The target is a CdiI immunity protein domain-containing protein from Acinetobacter.

Target sequence: MQDWEYEVADPSRIDEFMHVYLSNELNDDEKFALMETLLQSFEESSKILGSDQQWMAILQILQDNLDIHATTICYWACGNSAYNLCWRITPYLRKIKLRNHLKITQ

Starting nanobody binder, numbered sequentially along its chain: QVQLVESGGALVQPGGSLRLSCAASGFTLSDRFVRWYRQAPGKEREWVAGMFDLFGTISYEDSVKGRFTISRDDARNTVYLQMNSLKPEDTAVYYCNVVYRREYWGQGTQVTVSS

Predicted structure:
């Protein structure tokens, strides 16, 4: 595989990243990497997450693919820290972590 | 096998109402993110509405807010789109969409708003 073109977060490319993820052409390592790019892209964006349909699709993908994304979910869930010390996406990832009983990681 | 089957499309006059249905099989819809899209002739498919019970969210594309209502009946494993105050601009094939490991689409149901 040539240079990985989906390594850099970019809020303007979220639609593109989503189409690539859902293409069914990626292996698990590539899905892991692209999800990291997607989550960072949403974190950097000005989107209102609670009404963003692409964000909701990401949450469903995370729910369905815990075997690939559990570590990423736990990272962005930000342990038990107060939300003002964490990321904008943290409340959503913490809900997924708790619903699925994922281990807290340091 | 995951399947989505839309129904309820019809020819209606402007100002009329329709209810579209999307029956799911091969998986359980409850707590899942479900969307409605539409595609007018010669246009790109566009998002219309989405519902994600797990996060308590319902959202709509601006042009349908206040006229369309997405809902679900978990006992029937079915999602609905209630469309009121229909306009000629709402003429399209309507599709339901779910992500279940990958993206699934129904075959679509035709809505035509014309006098």
């Amino acid at each position: 595989m040539q240079d990985w073109e989906y390594e850099v977060a970019d809020p303007s490319r979220i639609d593109e990243f989503m189409h690539v993820y859902l293409s069914n052409e990626l292996n698990d390592d590539e899905k892991f990497a692209l999800m990291e790019t997607l989550l960072q892209s949403f974190e950097e964006s000005s989107k209102i997450l609670g009404s963003d349909q692409q964000w909701m699709a990401i949450l469903q993908i995370l729910q369905d693919n815990l075997d690939i994304h559990a570590t990423t979910i736990c990272y962005w869930a930000c342990g038990n820290s107060a939300y003002n010390l964490c990321w904008r996406i943290t409340p959503y990832l913490r809900k997924i972590k708790l619903r699925n009983h994922l281990k807290i990681t340091q | 096998q995951v399947q989505l089957v839309e129904s309820g499309g019809a020819l209606v006059q402007p100002g009329g109402s329709l209810r579209l249905s999307c029956a799911a099989s091969g998986f359980t819809l409850s707590d899942r993110f479900v969307r409605w899209y539409r595609q007018a002739p010669g246009k790109e498919r566009e998002w219309v509405a989405g519902m994600f019970d797990l996060f308590g969210t319902i959202s709509y594309e601006d042009s349908v807010k206040g006229r369309f209502t997405i809902s679900r009946d978990d006992a029937r494993n079915t999602v609905y789109l209630q469309m009121n105050s229909l306009k000629p601009e709402d003429t399209a094939v309507y599709y339901c969409n779910v992500v279940y490991r990958r993206e699934y689409w129904g075959q679509g149901t035709q809505v035509t708003v014309s006098s």

Every structure and binding effect described here is computed rather than measured.

Problem: The starting design is the first reference. In its CDR2, Leu54 lies against target Gln63 and Arg99 and makes a backbone hydrogen bond to Lys95, while binder Phe55 nestles among target Leu59, Tyr92, Lys95 and Ile96. Is predicted binding lower or higher after L54T/F55N?

Solution: Much lower. The mutant cannot be placed reliably on the target. Two small polar side chains are probably poor cover for this largely hydrophobic patch.

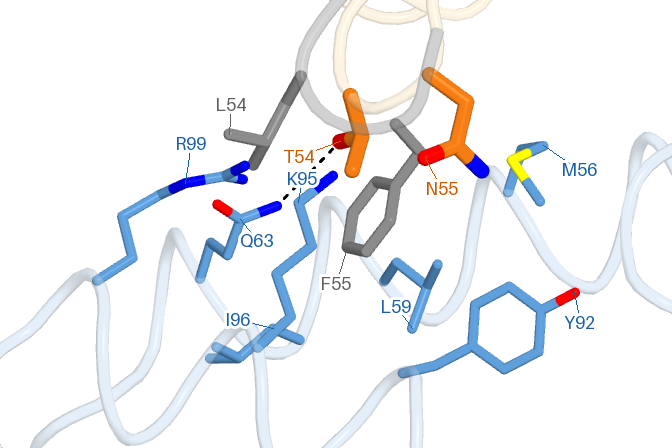
F55N and L54T beside target Leu59, Tyr92, Lys95 and Ile96, with old side chains gray, new ones orange and target residues blue. The close-ups each come from a single predicted structure, whose polar contacts are dashed; some don't hold up in repeat predictions, and the text doesn't count them.

Problem: Binder Phe33 rests on target Gln53, Met56 and Ala57, its backbone bonded to Gln60, while binder Tyr100 only grazes target Asp64. How does F33N/Y100K affect the computed favourability of binding?

Solution: It goes down sharply, and no dependable binding mode emerges. Lost nonpolar contact at position 33 is a likely cause, though the lysine may contribute.

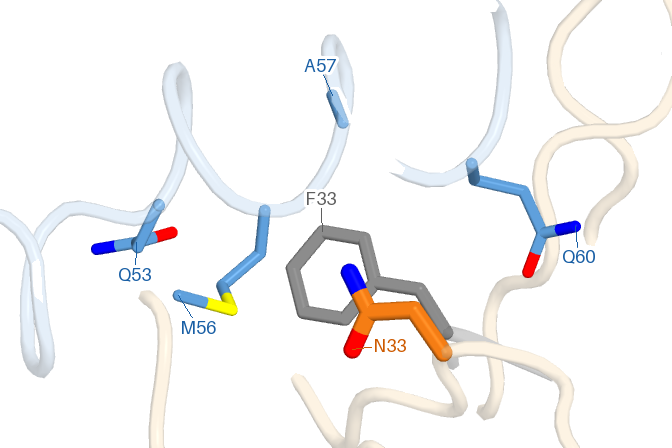
F33N with target Gln53, Met56, Ala57 and Gln60.

Problem: Binder Arg35 lies along target Gln53 and hydrogen-bonds to it, and binder Leu54 contacts target Gln63, Lys95 and Arg99. Would R35D/L54V be expected to outcompete the reference?

Solution: No, plausibly it would lose badly. Its placement is uncertain, but aspartate reverses the charge and may fall short of target Gln53, while valine has less reach than leucine.

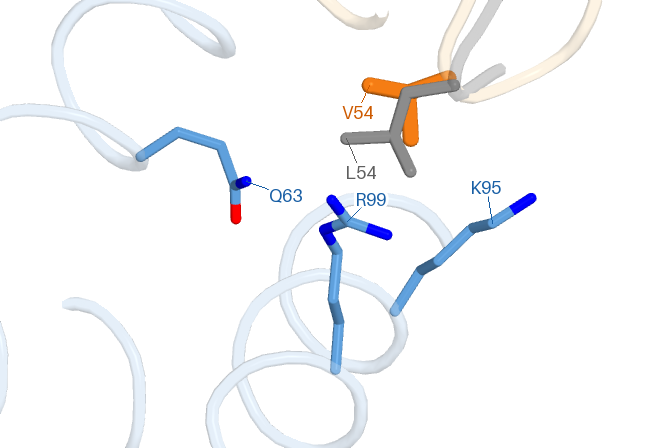
L54V laid onto the reference pose, near target Gln63, Lys95 and Arg99.

Problem: R35Y/Y100F replaces binder Arg35, the partner of target Gln53, and binder Tyr100, at the fringe of target Asp64. Is this a predicted gain, loss or neutral change in binding?

Solution: A large loss, with no trustworthy model of the complex. Y100F removes only a hydroxyl, so suspicion falls on losing the arginine, although neither replacement is tested alone.

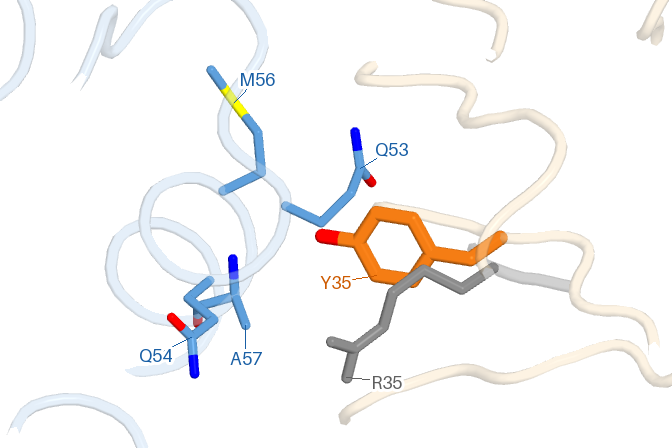
R35Y with target Gln53, Gln54, Met56 and Ala57.

Problem: Binder Leu54 leans on target Gln63 and Arg99, its backbone bonded to Lys95, and binder Ser59 touches target Ser51. A colleague thinks L54P/S59R binds more poorly than the reference. Do the predictions agree?

Solution: Yes, by a wide margin, and they settle on no clear pose. Proline may distort CDR2, and arginine may be too bulky for the serine's place.

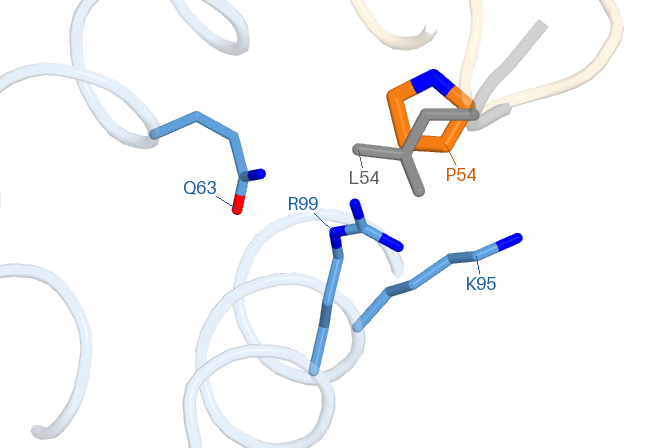
L54P superimposed on the reference pose, with target Gln63, Lys95 and Arg99.

Problem: In CDR1, binder Asp31 forms a salt bridge with target Arg99, and binder Arg35 hydrogen-bonds to target Gln53. Is modelled binding lower or higher after D31Q/R35K?

Solution: Far lower, with the binder's position left unresolved. Glutamine cannot form a salt bridge, and lysine keeps arginine's charge without its flat, hydrogen-bonding guanidinium group. Either difference could matter.

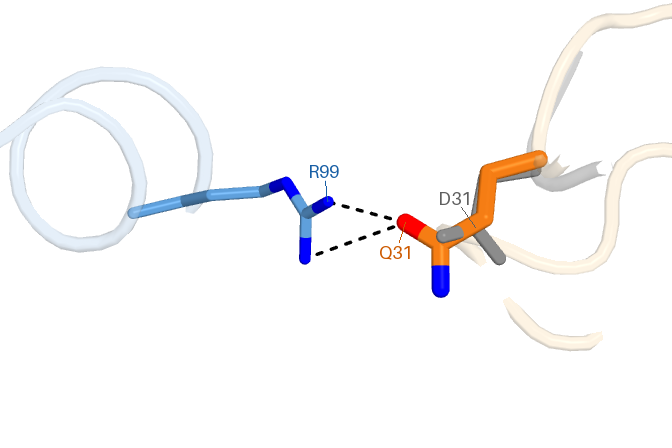
D31Q beside target Arg99.

Problem: Binder Arg32 lies against target Gln60 and pairs with the charge of Asp64, which also takes a backbone hydrogen bond from binder Arg101. How does R32Y/R101N affect the predicted favourability of binding?

Solution: It falls steeply, and no new contacts can be trusted. Removing two positive charges near acidic target Asp64 plausibly weakens the attraction there.

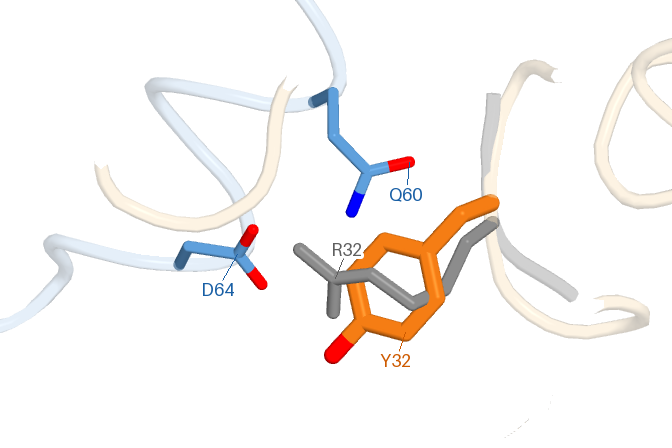
R32Y with target Gln60 and Asp64.

Problem: Binder Thr57 sits on target Met56, while binder Val99 in CDR3 only skims target Leu22, Gln60, Ile61 and Asp64. Would T57V/V99I outcompete the reference?

Solution: Yes, it is predicted to, and it becomes the reference. Binder Val57 keeps the methionine contact, and binder Ile99 settles against target Leu22, Ala57, Gln60 and Ile61. Isoleucine's extra carbon probably fills a gap, and valine may suit a nonpolar neighbour better than threonine does. The credit cannot be divided.

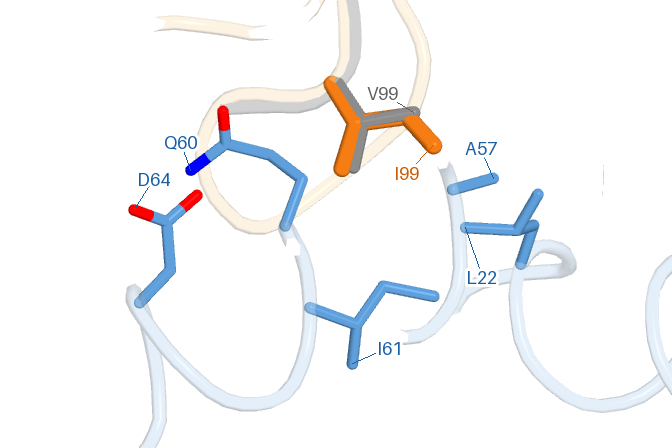
V99I among target Leu22, Ala57, Gln60, Ile61 and Asp64.

Problem: Binder Phe33 now covers target Gln53, Met56, Ala57 and Gln60, and the backbone of binder Arg101 bonds to target Asp64. Should F33L/R101G be labelled gain, loss or neutral?

Solution: A predicted gain, and both replacements are carried forward. Binder Leu33 retains target Met56, Ala57 and the backbone bond to Gln60, while binder Gly101 merely brushes target Asn24. Binder Ser59 gains a hydrogen bond to the backbone of target Ser51, but binder Ile99 slips off target Ile61. With contact reduced at both replaced sites, the gain has no obvious explanation.

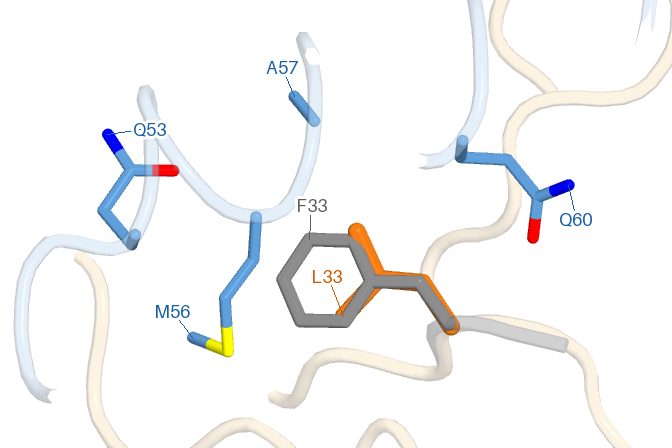
F33L with target Gln53, Met56, Ala57 and Gln60.

Problem: Binder Arg35 hydrogen-bonds to both side chain and backbone of target Gln53, and binder Phe52 spans target Met56, Leu59 and Gln60. Is predicted binding lower or higher after R35L/F52H?

Solution: Much lower. Binder Leu35 hardly reaches target Gln53, binder His52 keeps only target Met56, and binder Ser59 loses its hydrogen bond. Leucine's side chain cannot hydrogen-bond, and the smaller, more polar histidine probably covers the helix less well.

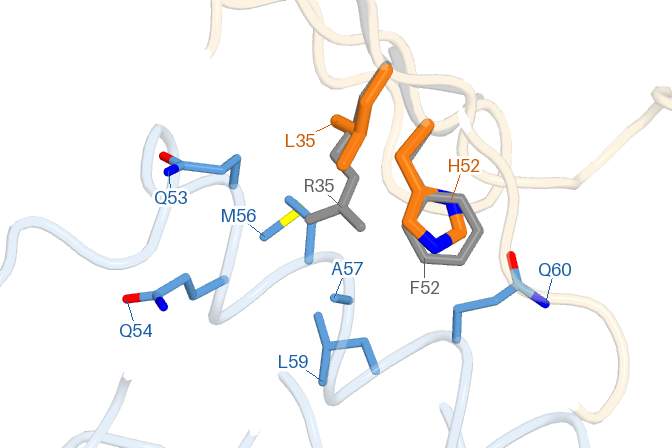
F52H and R35L with target Gln53, Met56, Leu59 and Gln60.

Problem: Binder Phe52 rests on target Met56, Leu59 and Gln60, while binder Arg102 scarcely meets target Leu22 and Asn24. Is my colleague justified in expecting poorer binding from F52W/R102H?

Solution: Yes, it is modelled as far poorer. Binder His102 contacts and hydrogen-bonds to target Asn24, but binder Trp52 loses target Met56. Binder Leu54 and Ser59 also part from target Gln63 and Ser51, respectively, suggesting that the larger ring displaces CDR2.

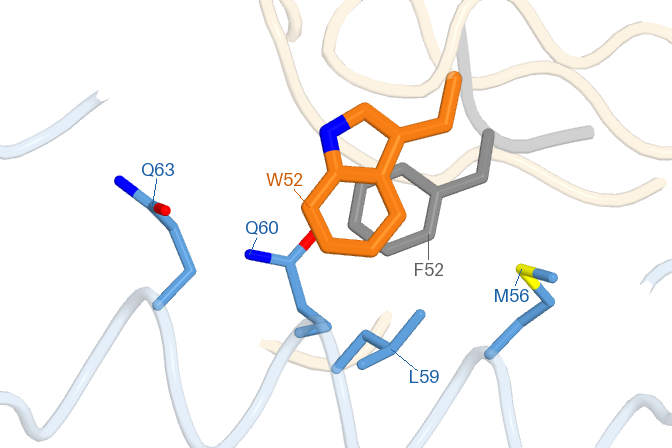
F52W with target Met56, Leu59, Gln60 and Gln63.

Problem: Binder Gly50 makes only glancing contact with target Met56, as binder Arg102 does with target Leu22 and Asn24. How does G50F/R102N affect the computed favourability of binding?

Solution: It goes up, making this mutant the reference. Binder Phe50 lies against target Ser51, Gln53 and Met56, and binder Asn102 hydrogen-bonds to target Asn24. Binder Ile99 regains target Ile61, though binder Ser59 gives up its hydrogen bond. The ring probably fills space that glycine leaves empty, and the new polar bond may also help.

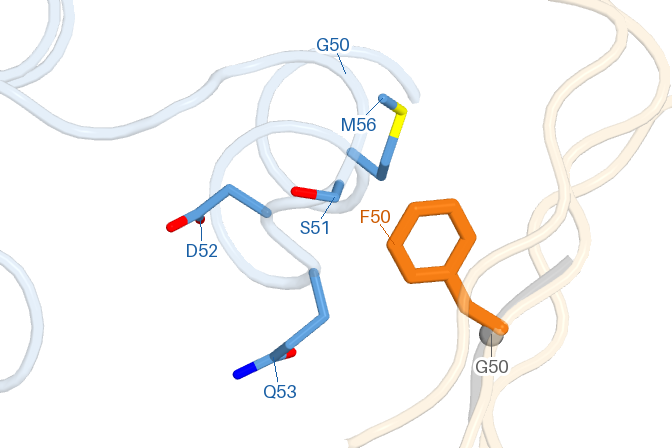
G50F with target Ser51, Asp52, Gln53 and Met56.

Problem: Binder Arg32 touches target Gln60 and forms a salt bridge with Asp64, while binder Phe50 covers target Ser51, Gln53 and Met56. Would R32K/F50G outcompete the reference?

Solution: No, it is expected to lose heavily. Binder Lys32 keeps target Gln60 but not the salt bridge, and binder Gly50 makes no lasting contact. These losses apparently outweigh new contacts from binder Leu33 and Gly101.

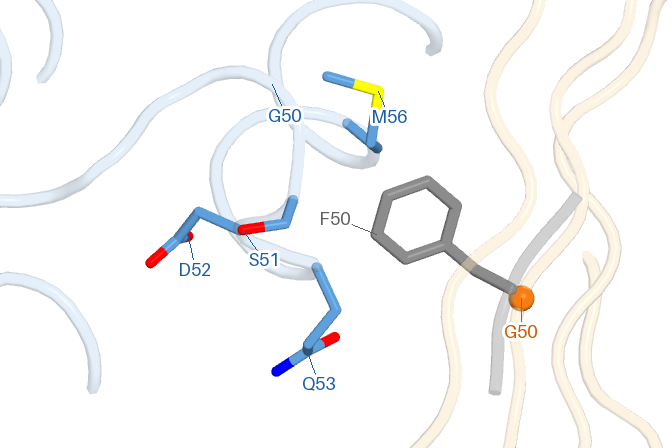
F50G with target Ser51, Asp52, Gln53 and Met56.

Problem: Binder Leu33 sits on target Met56 and Ala57, its backbone bonded to Gln60, and binder Ser59 meets target Ser51. Is L33I/S59T a gain, a loss or neutral?

Solution: A large predicted loss. Binder Ile33 keeps leucine's contacts and presses on target Gln60 too, while binder Thr59 only grazes target Ser51 and Gln53. Despite some gains elsewhere, binder Arg35 and Tyr37 lose their hydrogen bonds to target Gln53, and binder Phe50 leaves target Ser51. Both new side chains branch close to the backbone, which may shift the fit.

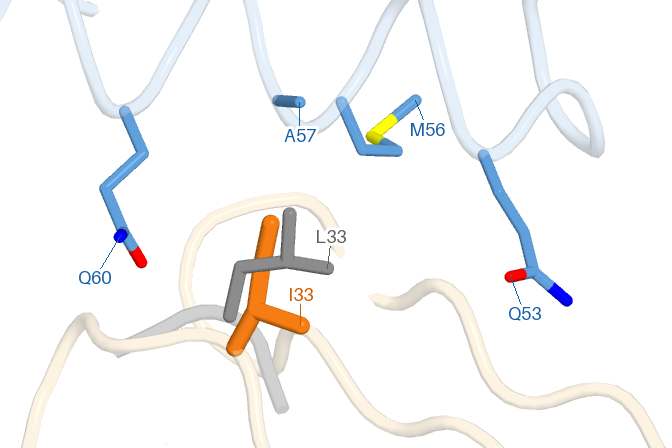
L33I with target Gln53, Met56, Ala57 and Gln60.

Problem: The side chain of binder Leu33 contacts target Met56 and Ala57, and that of binder Leu54 contacts target Gln63 and Arg99. My colleague suspects that L33T/L54D weakens binding. What is your opinion?

Solution: The prediction agrees, and the drop is large. Binder Thr33 keeps only its backbone bond. Binder Asp54 forms a salt bridge with target Arg99, but binder Asp31 loses its own, and binder Phe52 lifts off target Leu59 and Gln60. The mutant seems to trade one salt bridge for another while sacrificing nonpolar contact.

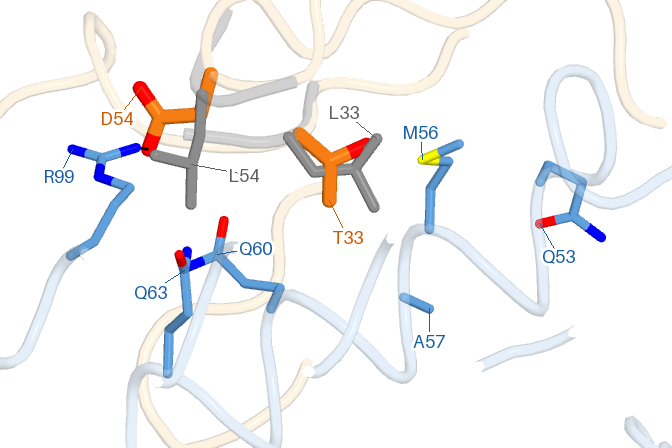
L54D and L33T with target Met56, Ala57, Gln60, Gln63 and Arg99.

Problem: Binder Arg32 engages target Gln60 and Asp64, and binder Arg35 hydrogen-bonds to target Gln53. Is computed binding lower or higher after R32Q/R35F?

Solution: Far lower. Binder Gln32 hardly meets either partner, and binder Phe35 touches target Gln53 without bonding to it. Binder Tyr37, Ile99 and Glu103 lose contacts too. Simple contact probably cannot substitute for the arginines' polar interactions.

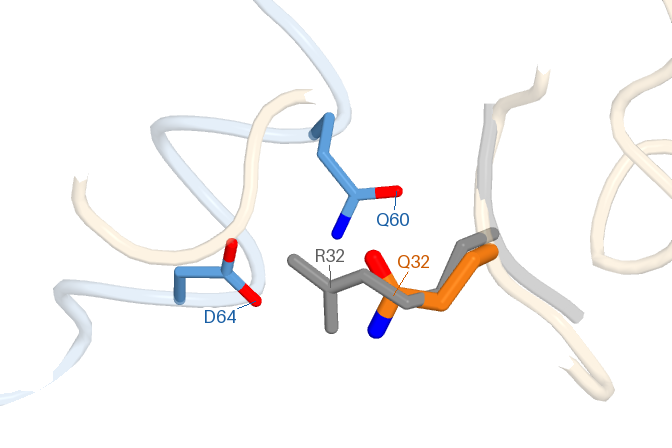
R32Q with target Gln60 and Asp64.

Problem: Binder Asp31 pairs with target Arg99, and binder Phe55 sits among target Leu59, Tyr92, Lys95 and Ile96. How does D31N/F55S affect the predicted favourability of binding?

Solution: It goes down. Binder Asn31 lacks the salt bridge and just brushes target Gln60, while binder Ser55 contacts target Met56 instead of the ring's partners. Binder Val57 loses that methionine, though binder Ile99 gains target Leu22. Both the missing charge and the missing ring are plausible causes.

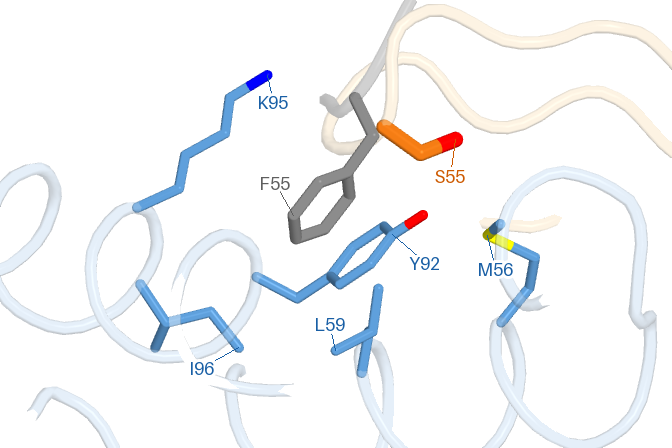
F55S with target Met56, Leu59, Tyr92, Lys95 and Ile96.

The best design overall carries F33L/G50F/T57V/V99I/R101G/R102N. It is predicted to bind far better than the start, with a confidently modelled interface.

Final sequence: QVQLVESGGALVQPGGSLRLSCAASGFTLSDRLVRWYRQAPGKEREWVAFMFDLFGVISYEDSVKGRFTISRDDARNTVYLQMNSLKPEDTAVYYCNVIYGNEYWGQGTQVTVSS

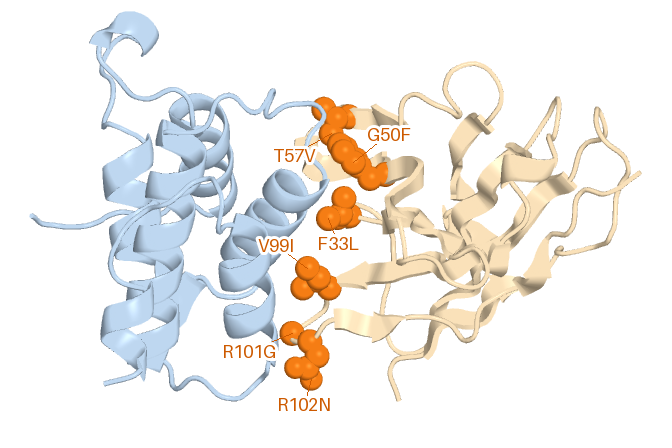
The whole final complex, with the target pale blue, the binder pale orange and side chains that differ from the start as orange spheres.

The predictions favor a binder that covers the target's helical face around Met56, Ala57, Leu59 and Gln60 with closely fitted nonpolar side chains: its own Leu33, Phe50, Phe52, Val57 and Ile99. Binder Leu54 and Phe55 extend that cover toward target Tyr92, Lys95, Ile96 and Arg99. Around this core they favor specific polar partners: binder Arg35 and Tyr37 for target Gln53, binder Arg32 for target Asp64, binder Asp31 for target Arg99, and binder Asn102 for target Asn24.

They disfavor polar replacements at binder positions 33, 54 and 55, histidine or tryptophan at 52, and giving up the arginine at 32 or 35, even for lysine. Changes as mild as L33I/S59T can also upset the modelled fit. Because every mutant carries two replacements, each preference for a single position remains an inference.